# Tuning a helical minibinder against an LppA-like lipoprotein

The target was an LppA-like lipoprotein from Pseudonocardiaceae, or possibly one domain of it. Its binding site combined helices, strands and connecting loops, offering exposed hydrophobic side chains bordered by polar ones.

Target sequence: MKTPVLLAALLALTACSAQAPKASEVASLSTPANASASAGASASAAAKEERPRERLDMTPEDFEALQAPWRQCMAEHGMDQKGRAEPGRPEPAKEDVDKALVECESKDPLPPWEKDSTNPEAVDFANRVVQCLREKGVRYVEVVNEPGATMVSYAFGGPNNDPESITLGLDHVKECEIASSAK

Starting binder, 90 residues: DEEEEEEELKKKIKKLIKRIKKIMKKLLKIYKKMSEKHRKDFKAMLNFLFKMLFKILNISDEKEKIEKLEKLEELLEFQFLKMEKYGIIR

The binder's second helix lay along the target from E146 and T150 to I166 and L170, while its third helix and tail reached target P60, F63, W70 and L101. All structures and binding outcomes here were computed, and none was measured.

## 1. A44H and K55F

Both mutations fell in the binder's second helix, where A44 grazed target Y154 and K55 rested against target P163. Predicted affinity increased, and this candidate became the parent sequence.

H44 met target V144 and hydrogen-bonded to E146, while F55 spread across target N161, P163 and I166. An aromatic ring plausibly suited that largely nonpolar patch better than lysine, though the gain could not be assigned to either mutation alone.

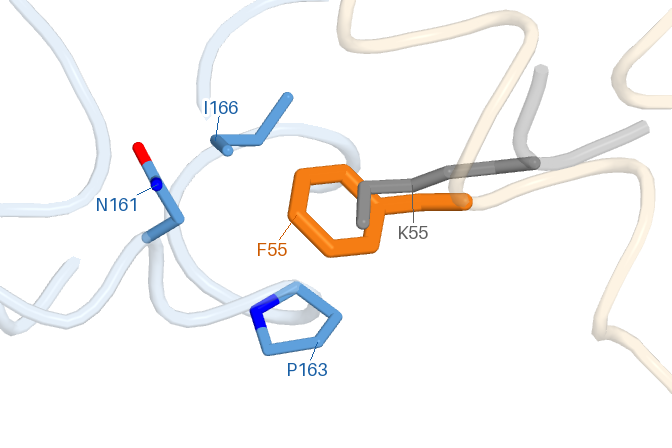
K55F beside target N161, P163 and I166, with the old side chain gray, the new one orange and target residues blue. Throughout, dashed lines are the polar contacts of just the one model drawn; the description keeps to bonds found in a majority of the models.

## 2. H44M

Methionine replaced the histidine that touched target V144 and hydrogen-bonded to E146. The candidate was predicted to bind about as tightly, so the parent sequence stayed.

M44 lay against target A155 instead, and binder F55 lost contact with target N161. Apparently the hydrogen bond was dispensable, at least with nonpolar packing in its place.

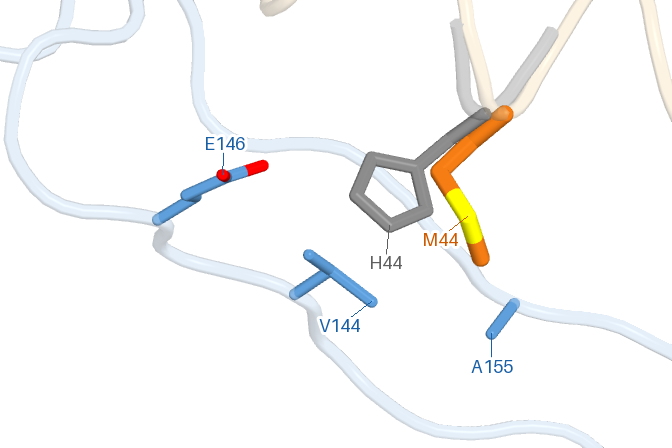
H44M with target V144, E146 and A155.

## 3. K43T

Binder K43, in the second helix, formed a salt bridge with target E146. Shortening it to threonine left predicted affinity essentially unchanged, and the mutation was not kept.

T43 found no lasting partner, and the binder settled differently. The bridge may have been worth little, as is common for exposed ion pairs.

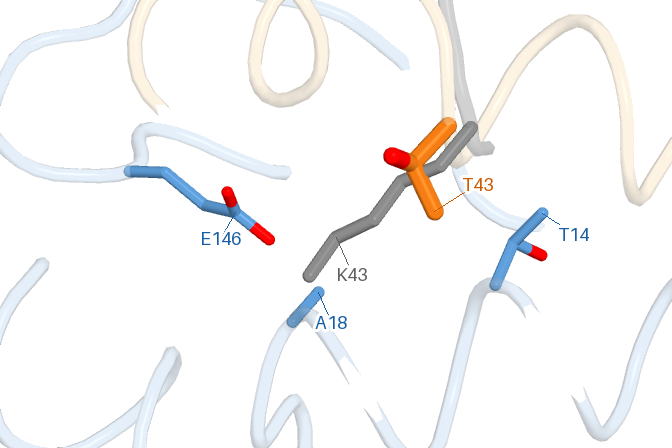
K43T with target T14, A18 and E146.

## 4. Y86S

Y86, near the end of the binder's third helix, had no persistent contact with the target. Serine there was predicted to destabilize the complex greatly, and was discarded.

S86 made no lasting contact either, but the binder moved, separating its K40 from target A149 and its F78 from target T59. Direct contacts did not explain so large a loss; the tyrosine may have supported the binder's own fold.

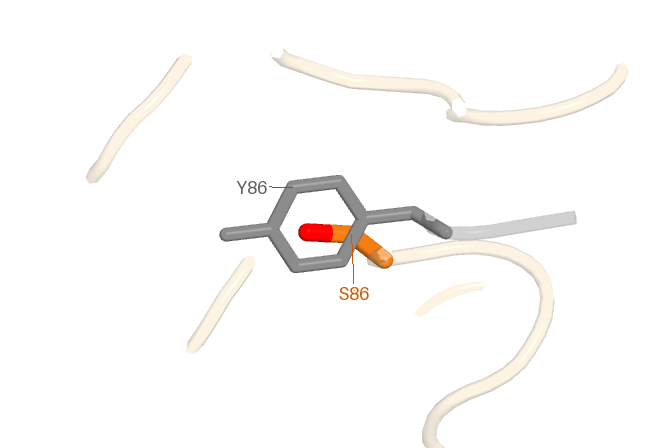
Y86S, with no target residue near enough to draw.

## 5. F48A

F48 projected from the binder's second helix onto target F156, I166 and L170. With alanine there, the binder was predicted to bind much more tightly, and this became the parent sequence.

A48 retained only target L170. Elsewhere, binder K37, D41 and M45 gained packing against target T150, M151 and F156, respectively, while binder M52 lost target I166 and T167, and binder L75 lost target L170. The ring had probably been too bulky, keeping the earlier turns of the helix from seating closely.

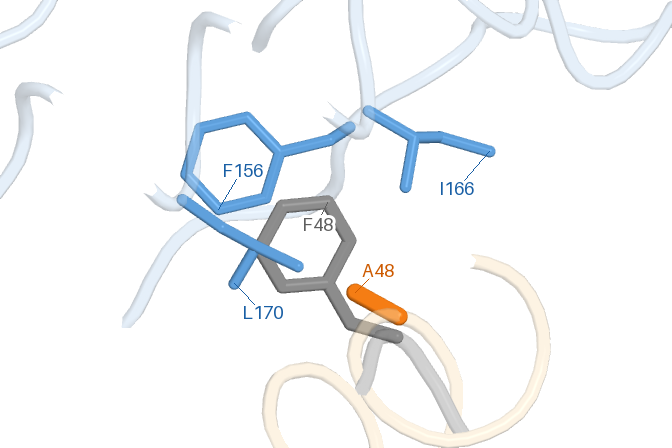
F48A with target F156, I166 and L170.

## 6. K12A

K12 sat in the binder's first helix, clear of the target. Alanine was computed to be neutral and was not retained. It too stayed out of the interface, which probably explained the indifference.

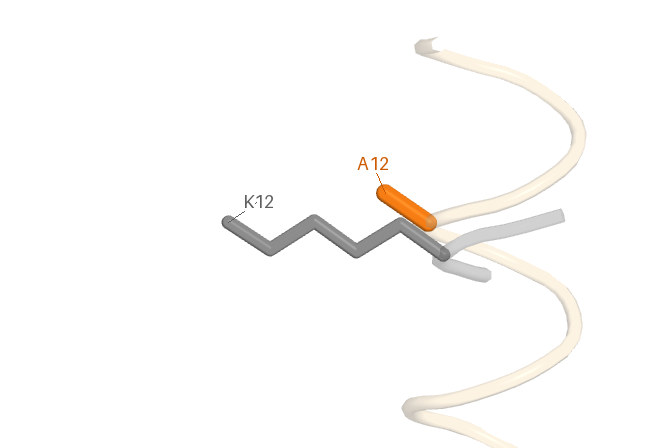
K12A, with no target residue within drawing range.

## 7. I89M

I89, in the binder's tail, nestled against target W70 and L101. By the model, the methionine version was about as likely to bind, and isoleucine stayed.

M89 reached the same partners, although binder K85 lost a hydrogen bond to target Q67. The patch seemed to accept either a branched or a flexible hydrophobic side chain.

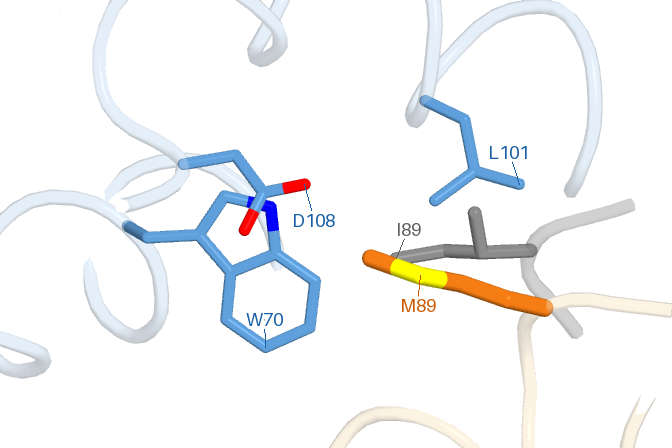
I89M with target W70, L101 and D108.

## 8. E8L

Binder E8, in the first helix, did not engage the target. Predicted affinity held level with leucine, leaving the parent sequence in place.

L8 also lacked a partner. Binder Y31 and F50 lost their contacts with target L13 and L10, suggesting that those contacts contributed little.

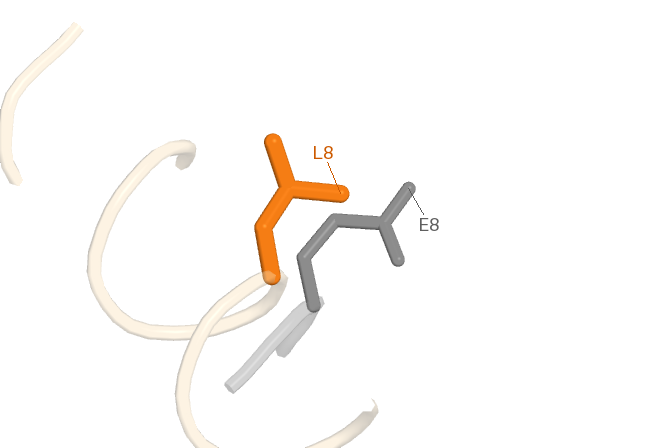
E8L, with no target residue close enough to show.

## 9. K51N

K51, in the binder's second helix, hydrogen-bonded to target N161 and lay against both N161 and I166. Asparagine made no appreciable difference to predicted binding and was dropped.

The shorter side chain only brushed those residues. Binder M45 also lost target F156, and binder K85 its bond to target Q67, so none of these interactions appeared essential.

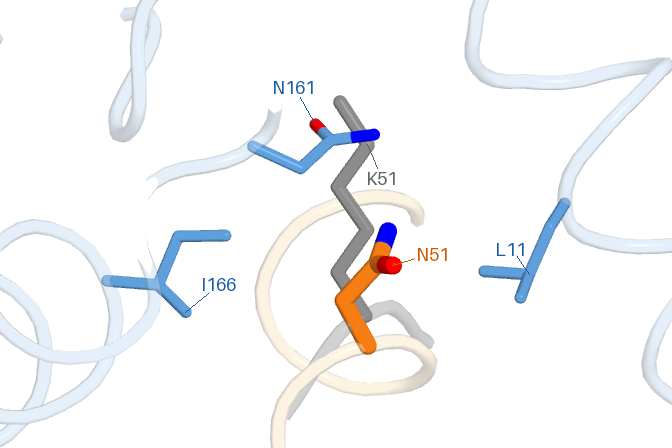
K51N with target L11, N161 and I166.

## 10. K22E and L53F

Neither K22 in the binder's first helix nor L53 in its second touched the target consistently. Together, the mutations were computed to be neither favorable nor unfavorable, and were set aside. The reversed charge and the larger side chain both remained without steady partners, presumably leaving the interface little affected.

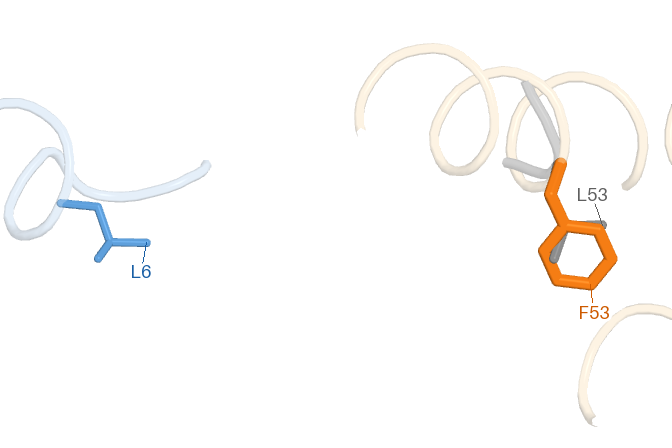
L53F near target L6.

## 11. K12A and R90P

This candidate repeated K12A, away from the interface, and replaced the binder's terminal R90, which lay near the similarly charged target K94. Predicted affinity scarcely moved, so the parent sequence stood.

A12 remained uninvolved, and P90 skimmed target K94. Binder L75 and I88 gained packing with target L170 and W70, while K85 lost its bond to target Q67. Any repulsion at the flexible terminus had probably been weak.

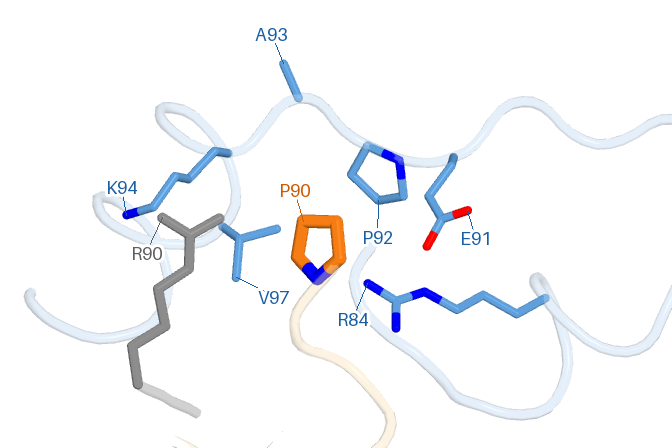
R90P, with the old binder overlaid on the new pose, near target residues including R84 and K94.

## 12. I66A and I88L

In the binder's third helix, I66 was free of the target, while I88 lightly touched target M74, Q81 and L101. The pair was predicted neither to stabilize nor to destabilize the complex, and was not adopted.

A66 made no contact, and L88 leaned on target Q81 and R84; the binder's contacts with target L10 and L13 disappeared. Leucine against these polar residues may have offered little hydrophobic burial.

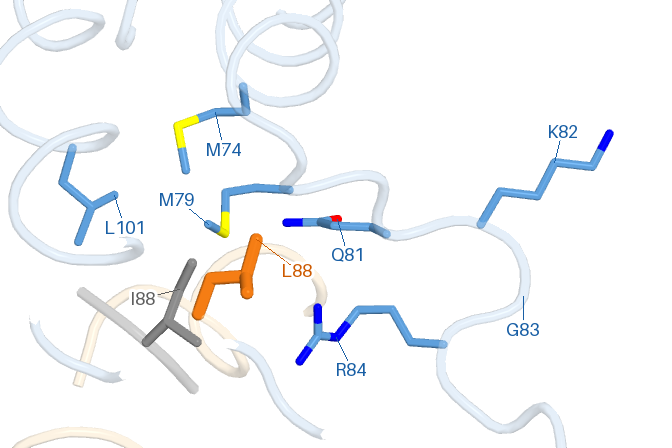
I88L with target residues including M74, Q81, R84 and L101.

## 13. F54G

F54, in the binder's second helix, had no stable target partner. The glycine version was predicted to bind comparably and was not carried forward.

G54 had no partner either. The binder repositioned, losing contacts with target L10 and L13 and the bond to Q67. Glycine usually weakens helices, but no net cost showed here.

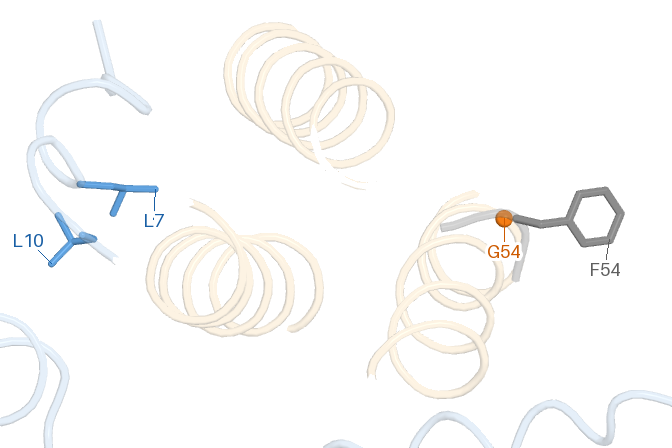
F54G near target L7 and L10.

## 14. R19E and E67Q

Binder R19 and E67, in the first and third helices, both lay outside the interface. Changing them left the modelled likelihood of binding much the same, and neither mutation was kept. The replacements also missed the target, so their altered charges probably had little to act on.

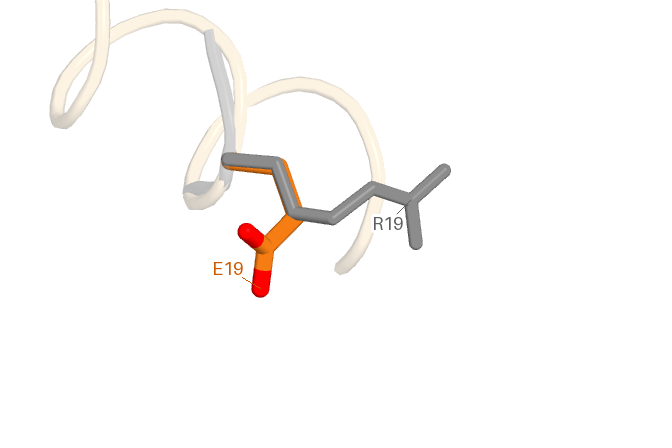
R19E, with no target residue near enough to include.

## 15. F42Y and E70L

F42, in the binder's second helix, just reached target M151; E70, in the third, had no regular partner. Predicted affinity was similar with both mutations, and the parent sequence remained.

Y42 pressed more fully against target M151, while L70 stayed unengaged. Contacts with target L10 and L13 and the bond to Q67 lapsed. The extra packing was perhaps too peripheral to matter.

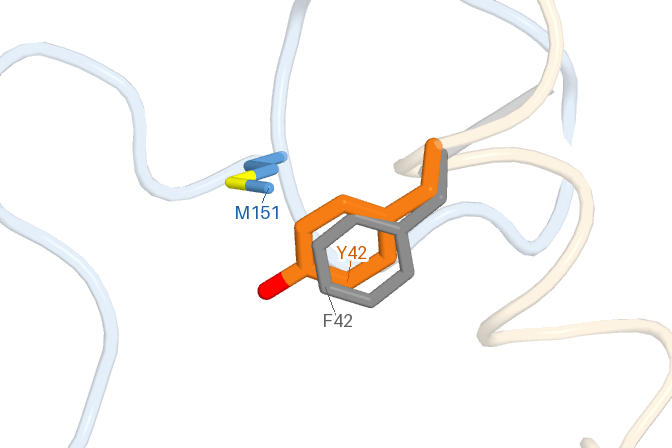
F42Y beside target M151.

## 16. L9F

L9, in the binder's first helix, made no sustained target contact. Phenylalanine was computed to have little effect on binding and was not retained.

F9 likewise stayed off the target, although the binder shifted and again lost target L10, L13 and the Q67 bond. The contacts did not explain that movement.

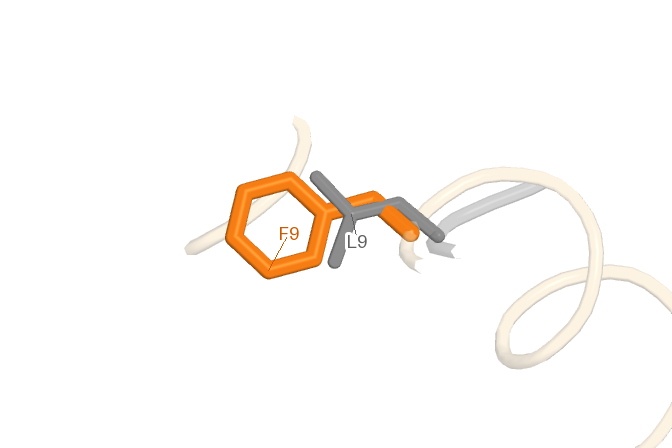
L9F, with no target residue close enough to draw.

## What the predictions favor

The best design was candidate 5, carrying A44H, F48A and K55F. It had a confidently modelled interface and was predicted to bind far more tightly than the starting binder.

Final sequence: DEEEEEEELKKKIKKLIKRIKKIMKKLLKIYKKMSEKHRKDFKHMLNALFKMLFFILNISDEKEKIEKLEKLEELLEFQFLKMEKYGIIR

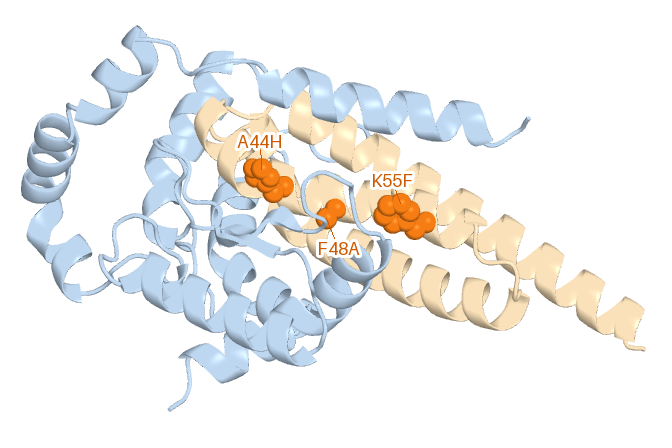
The final complex, with the target pale blue, the binder pale orange and side chains that differ from the start as orange spheres.

The predictions favored a closely seated second helix, with small alanine at binder position 48 facing target L170, flanked by hydrophobic M45, L49 and M52. Binder F55 covered target P163 and I166, and position 44 accepted histidine or methionine, although the benefit at 44 and 55 was seen only jointly. Binder K40 and D41 supplied hydrogen bonds to the target's P147–M151 loop but were never varied.

Binder F78 and L81 provided hydrophobic cover for target P60 and F63, and K85 paired with target D108; these too went untested. Position 89 took isoleucine or methionine against target W70 and L101.

The choices to avoid, by the model, were bulky phenylalanine at binder position 48 and serine in place of Y86, despite that tyrosine's lack of target contact. The K43 salt bridge and K51 hydrogen bond each appeared optional, and no mutation away from the interface brought a clear predicted gain.